Student: What are we starting with?

Tutor: A nanobody directed at a bacterial peroxiredoxin. Every structure and outcome here is computed, and none is measured.

Student: The target's sequence is METDKKGLSIIFHSGSYDRMYHGFSIVLVALALGREVRCFFTYWALQYLVKGKSVFQLNEEGQIHRKLLEDHMKKGHIQEISEILTQAKAMGAKFYVCTNSMGLLNISRDELVNEVDKSMGLTTFLAETGHDQILFI

The starting nanobody is QVQLQESGGGLVQAGGSLRLSCAASGNTRIIDSMGWYRQAPGKEREFVAGIVLGGLYYADSVKGRFTISRDNAKNTVYLQMNSLKPEDTAVYYCAAVDFKRLPVYWGQGTQVTVSS

Co-folded model of the target and the binder:
Amino acid sequence: METDKKGLSIIFHSGSYDRMYHGFSIVLVALALGREVRCFFTYWALQYLVKGKSVFQLNEEGQIHRKLLEDHMKKGHIQEISEILTQAKAMGAKFYVCTNSMGLLNISRDELVNEVDKSMGLTTFLAETGHDQILFI
Amino acid sequence: QVQLQESGGGLVQAGGSLRLSCAASGNTRIIDSMGWYRQAPGKEREFVAGIVLGGLYYADSVKGRFTISRDNAKNTVYLQMNSLKPEDTAVYYCAAVDFKRLPVYWGQGTQVTVSS
């Protein structure tokens, strides 16, 4: 069964751990299907790319379930986002960061993990991914 | 834990064929997909072929030349590589993915060298 595969572009906006985790489920599945995957990290999602920063933040909905998520993390049922980033990169994901968001958060490139391929603005991202399926998370 | 063992790599002349094998052992019930990736010197690792939910997927560069298949009884995935080109020279890695917990398991790699 062979098909032309559309690229997948994912704009990560949310800083909530649960949304980031499920977003990376989508990334890994798409990569395993042989699709090109481009991730554009913006706003609160950018914090997950900061070197040496362990992030476990939840939005209001996620906070209701904090203990459940923490318990699963302690049991090893949920991996750290930093580990998932490494695996997605090893499978060929491209990681881009929003320059406006870097400015907003006062974060420079040297503070971000090596897995980041480049920084760019939204206009450039959308121009380069005009033929992709696009998701916002 | 899942362990992957690749075999079948080697040196072959352009136009030739090789068949790679990847045997999975351990807790193989958690595996949702298996596939092949390759990395040439100085390049990033790239997708070659994969099996997901019985579907077969190929990189454009290998379509028509490579065939991925699976022996469910042996938990083994094969990559039949025909019409090999020097550009196919790379270390070939088997990968297995658990989409639920998101670990990716990698084999140690097997070298494929295609001489002109």

Numbering sequentially along each chain, rather than by an antibody scheme, how does it sit?

Tutor: Mostly against helices. In CDR3, L102 nestles among the target's Y21, F24, S25, L28 and I84, with F99 and V104 on neighbouring surfaces. CDR2 covers the target's A32 and L33. From the framework, Y37 and W106 meet the target's M91, and E44 forms a salt bridge with its K94.

Student: What about V52I with R101F? The binder's V52 rests on the target's A32 and L33, while R101 lies against H77 and hydrogen-bonds through its backbone to Y21.

Tutor: That mutant ranks lower. Both replacements keep those contacts, but elsewhere the binder's F47 gains the target's L33 and V97 loses M91. The binder may shift slightly, though neither mutation can be singled out.

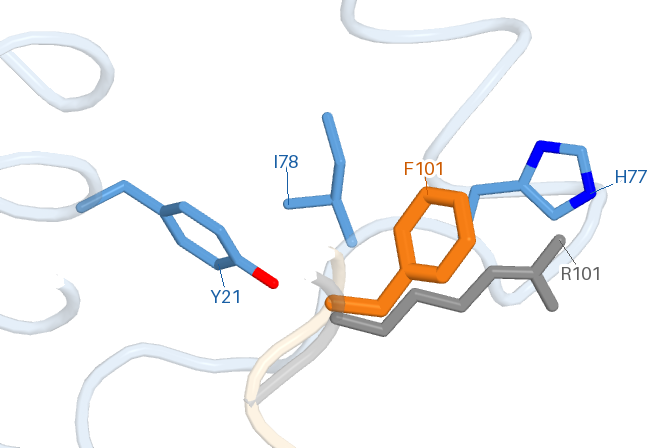
R101F beside the target's Y21, H77 and I78, with the old side chain gray, the new one orange and the target blue. In every panel, a dashed line is a polar contact in that particular model; the discussion ignores those that don't recur across predictions.

Student: And V52E with F99Y? V52 covers the target's A32 and L33, and F99 its V29 and A32.

Tutor: Predicted affinity falls sharply, and no reliable pose emerges. Both mutations bring polar groups to a hydrophobic patch, which could be costly.

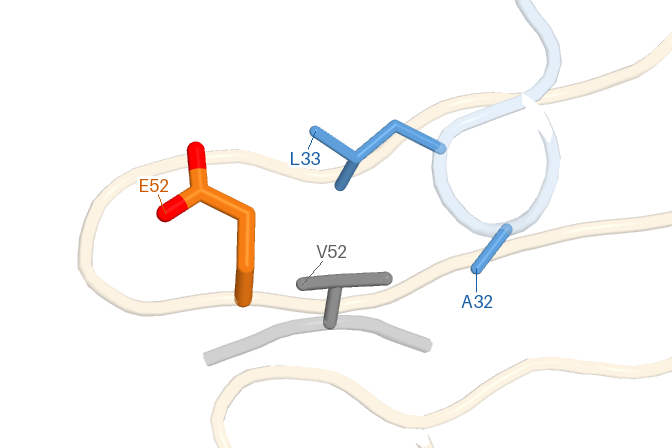
V52E with the target's A32 and L33.

Student: Y57 in CDR2 leans on the target's L33. What does Y57L do?

Tutor: It underperforms badly in silico, leaving the binder's placement uncertain. Leucine is hydrophobic too, so tyrosine's flat ring or longer reach probably matters.

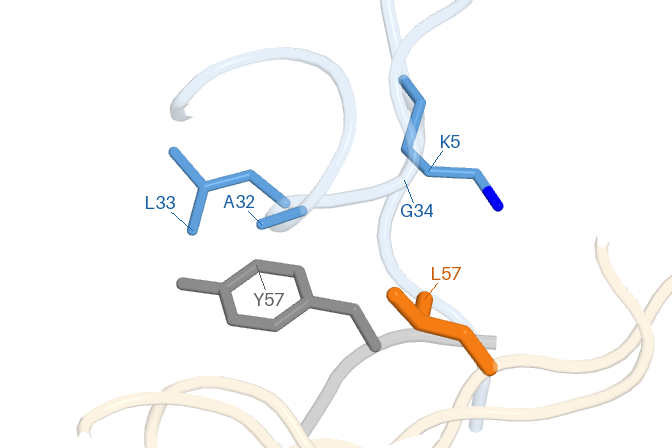
Y57L near the target's K5, A32, L33 and G34.

Student: How about S33Y with Y58P? The binder's S33, in CDR1, grazes the target's A32, and Y58's backbone hydrogen-bonds to the target's K5.

Tutor: The pair comes out behind in the prediction. Y33 presses on A32 and bonds to its backbone, and P58 keeps the K5 bond. However, the binder's Y37 loses M91, V52 loses A32, and W106 loses a hydrogen bond to Q87. Either the bulky ring or the rigid proline might unsettle the fit.

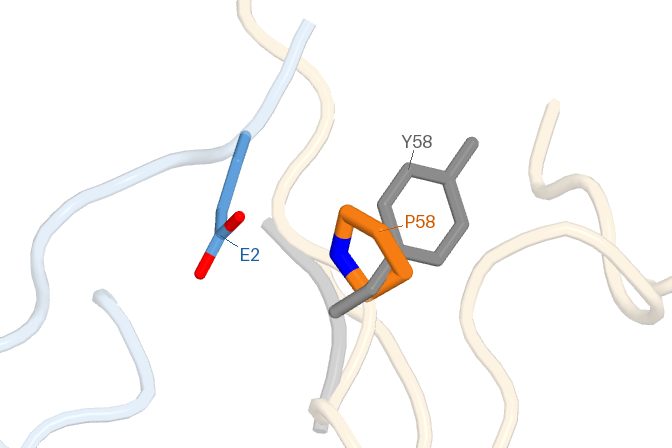
Y58P near the target's E2.

Student: What if R101P replaces the arginine that touches the target's Y21 and H77?

Tutor: The modelled interaction gets weaker. Proline keeps both contacts and adds G76 and I78, while the binder's Y37 bonds to the target's L31 backbone. But L102 loses the target's F24 and V97 loses M91, so stiffening the loop may spoil its hydrophobic packing.

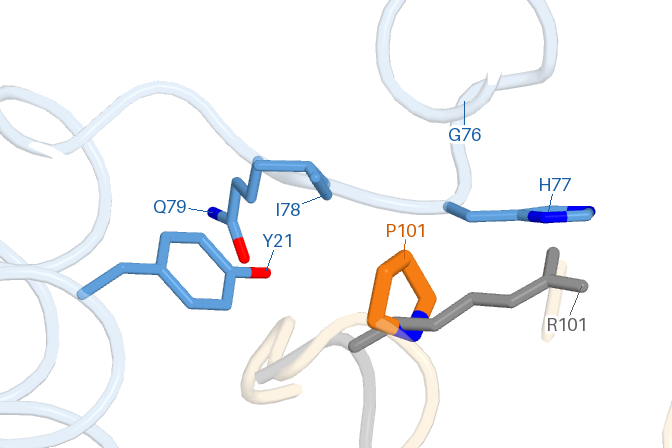
R101P with the target's Y21, G76, H77, I78 and Q79.

Student: What happens with Y57W and L102Y? Y57 touches the target's L33, and L102 fills the pocket around F24 and L28.

Tutor: This mutant ranks lower and has no trustworthy pose. Both side chains grow, so crowding is plausible at either site.

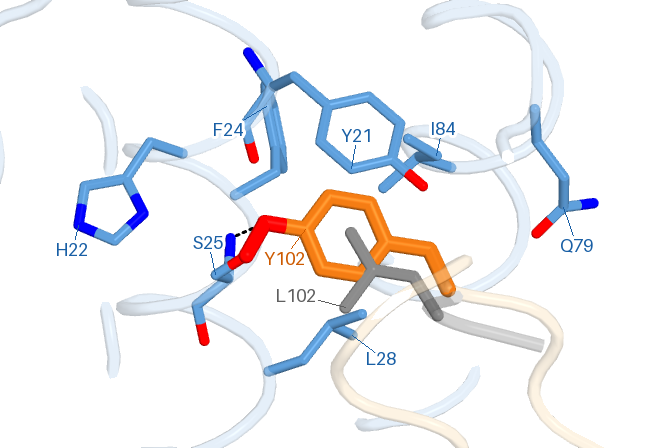
L102Y among the target's Y21, H22, F24, S25, L28, Q79 and I84.

Student: And Y57E with L102R, at those same contacts?

Tutor: It falls far behind in the prediction, again without a settled placement. Burying charge against hydrophobic surfaces is probably expensive, since it must give up its surrounding water.

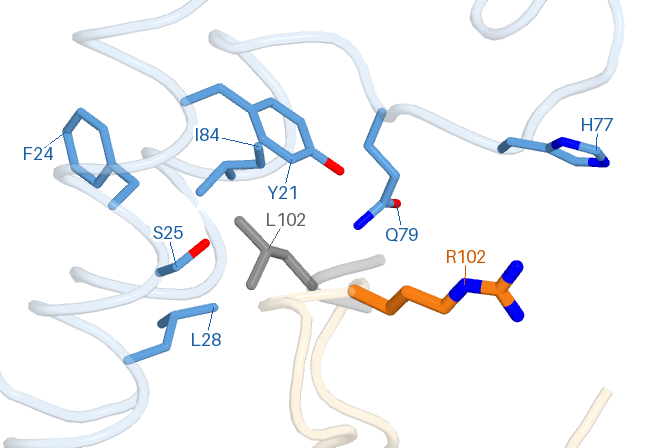
L102R laid onto the earlier design's pose, among the target's Y21, F24, S25, L28, H77, Q79 and I84.

Student: What about M34V with L53D? Neither binder residue touches the target consistently.

Tutor: Predicted affinity rises, and this mutant becomes the current lead. The replacements make no lasting contact either, so the interface offers no explanation. One or both might help shape the loops.

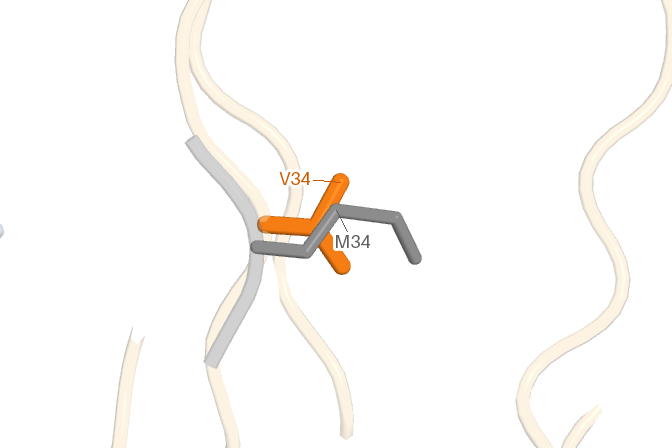
M34V, with no target residue close enough to draw.

Student: On that background, how do V52K and P103Y fare? V52 sits on the target's A32 and L33, and P103 just brushes its Q79.

Tutor: Together they outperform the current lead in silico, and both carry forward. K52 only skims L33, and Y103 lightly touches Q79 and Q87. Such faint contacts don't account for the gain.

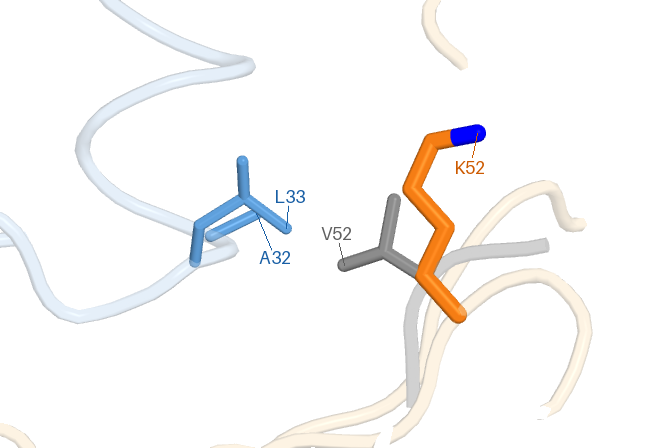
V52K beside the target's A32 and L33.

Student: What does S33A do, where the binder's serine grazes the target's A32?

Tutor: The ranking is essentially unchanged, so the current lead stays. Alanine grazes A32 too, suggesting that the hydroxyl contributes little.

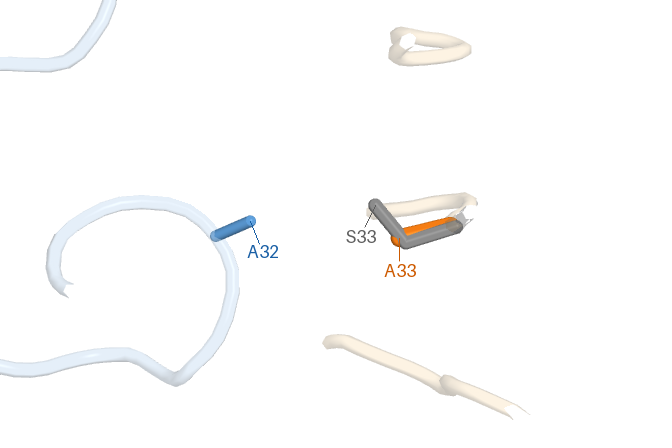
S33A next to the target's A32.

Student: And L102P? The leucine contacts the target's Y21, F24, S25, L28 and I84.

Tutor: The modelled interaction gets much weaker. Proline keeps the others but misses F24, and the binder's R101 loses its backbone bond to Y21. New contacts elsewhere don't compensate. Proline is probably too short for the pocket and may also bend the loop.

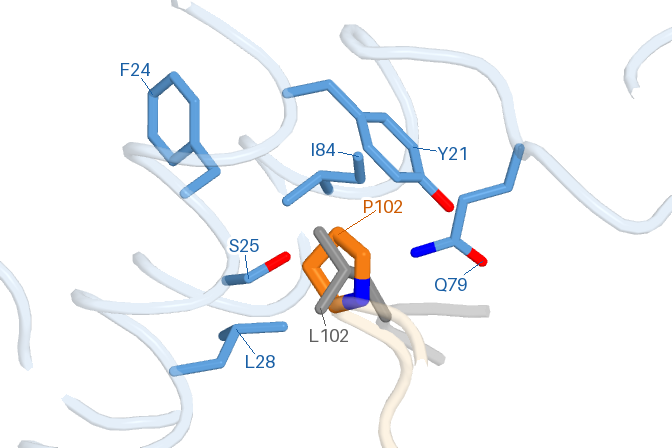
L102P among the target's Y21, F24, S25, L28, Q79 and I84.

Student: How does S33M change that light touch on the target's A32?

Tutor: Predicted affinity holds about level, and serine stays. Methionine does settle against the target's A32 and L33, but extra contact needn't bring a gain. Immobilising a flexible side chain may offset the benefit.

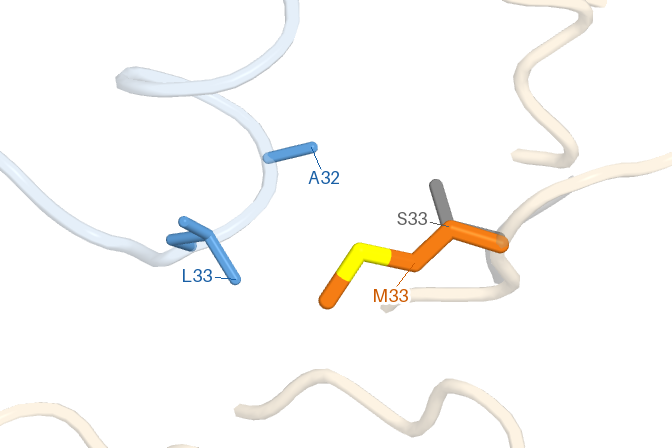
S33M with the target's A32 and L33.

Student: K52 only skims the target's L33. What about reverting it with K52V?

Tutor: That ranks higher and becomes the current lead. Valine again covers A32 and L33, whose nonpolar surface likely suits it better than a charged side chain. This also isolates P103Y, now the only difference from the M34V and L53D mutant. The earlier gain evidently came from the tyrosine, despite the lysine.

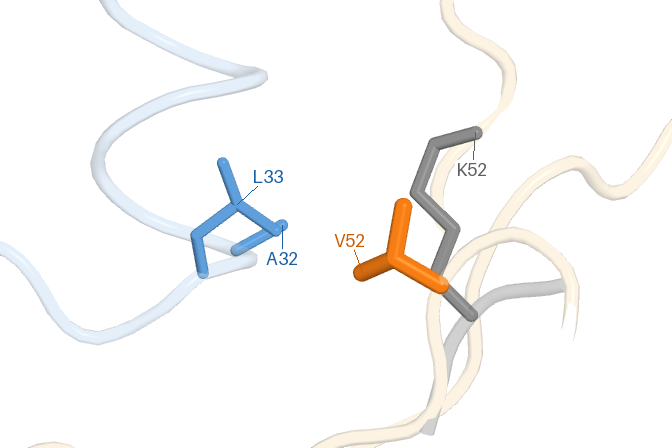
K52V beside the target's A32 and L33.

Student: What of F99L with L102Q? F99 lies on the target's V29 and A32, and L102 in the pocket by F24.

Tutor: Predicted affinity drops steeply. L99 trades A32 for L28. Q102 keeps the pocket contacts and adds hydrogen bonds to the target's S25 and Y21 backbone. Those may not repay burying an amide, though losing the aromatic ring could also be responsible.

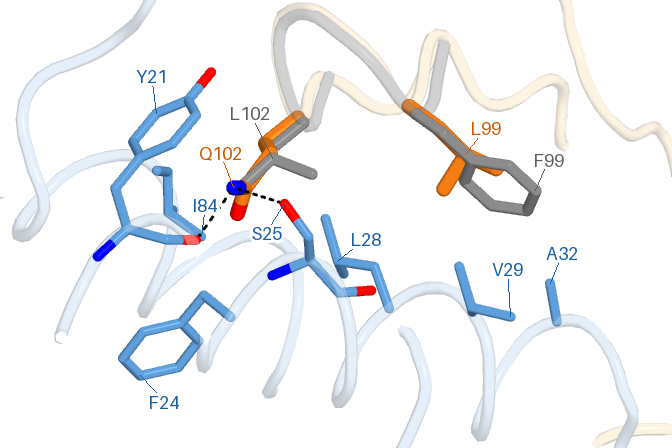
L102Q and F99L with the target's Y21, F24, S25, L28, V29, A32 and I84.

Student: And S33T with K100P? S33 brushes the target's A32, and K100's backbone hydrogen-bonds to its Y21.

Tutor: This mutant ranks far lower. Both contacts survive, and the binder's W106 bonds to Q87, but F99 slides from A32 towards L28. Since position 33 tolerates alanine and methionine, proline distorting CDR3 is the likelier cause, though it isn't tested alone.

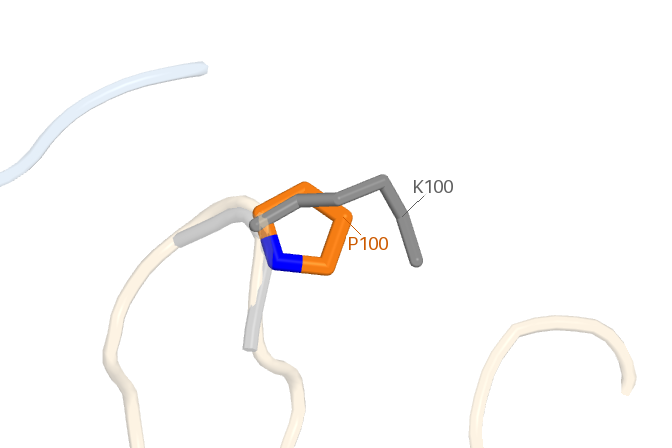
K100P, with no target residue near enough to draw.

Student: V104 rests against the target's Q87 and M91. What does V104Q do?

Tutor: It comes out far behind in the prediction. Glutamine keeps both contacts and adds hydrogen bonds with Q87, and the binder's E44 moves away from the like-charged D117. The contacts don't explain the drop, but a compact nonpolar side chain may simply fit better beside methionine.

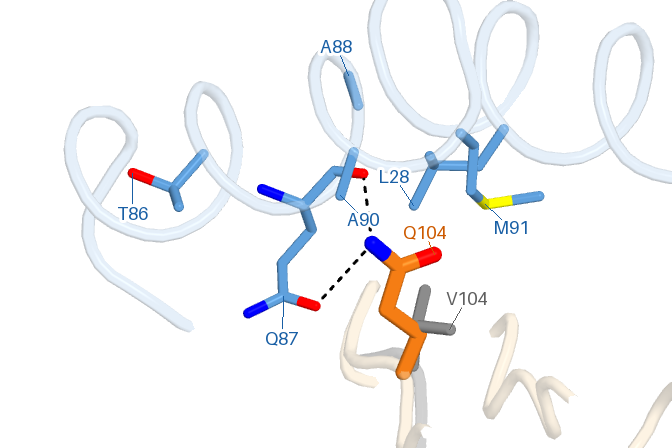
V104Q among the target's L28, T86, Q87, A88, A90 and M91.

Student: Which design is best overall?

Tutor: The one carrying M34V, L53D and P103Y. It ranks far above the start, with a confidently predicted interface. Its sequence is QVQLQESGGGLVQAGGSLRLSCAASGNTRIIDSVGWYRQAPGKEREFVAGIVDGGLYYADSVKGRFTISRDNAKNTVYLQMNSLKPEDTAVYYCAAVDFKRLYVYWGQGTQVTVSS

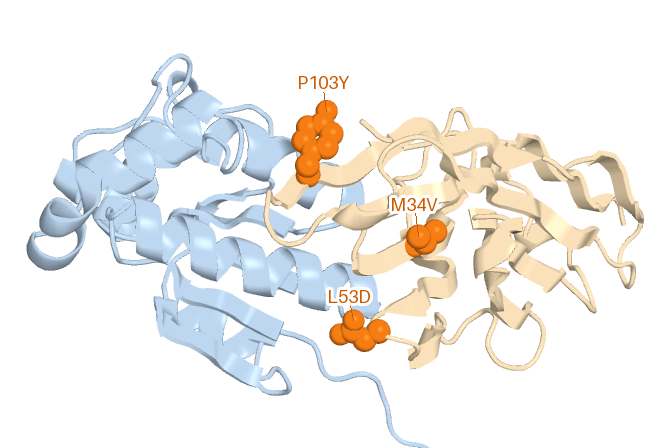
The final complex, with the target pale blue, the binder pale orange and the side chains that differ from the start as orange spheres.

Student: So what does this target want from a binder?

Tutor: The predictions favor hydrophobic side chains that fit its helices closely. That means leucine at 102 for the pocket of Y21, F24, S25, L28 and I84, valine at 104 against Q87 and M91, and valine at 52 with tyrosine at 57 over the A32 and L33 patch. Phenylalanine at 99 seems worth keeping, though it never changes alone. The binder's Y37, V97 and W106 also cover M91, and E44 pairs with K94, but these go untested.

At the edge, the predictions favor tyrosine at 103, and away from the interface, V34 and D53 as a pair. Position 33 accepts serine, alanine or methionine about equally. They disfavor proline at 101 and 102, and probably at 100, along with polar or charged replacements at the hydrophobic contacts, even ones that add hydrogen bonds.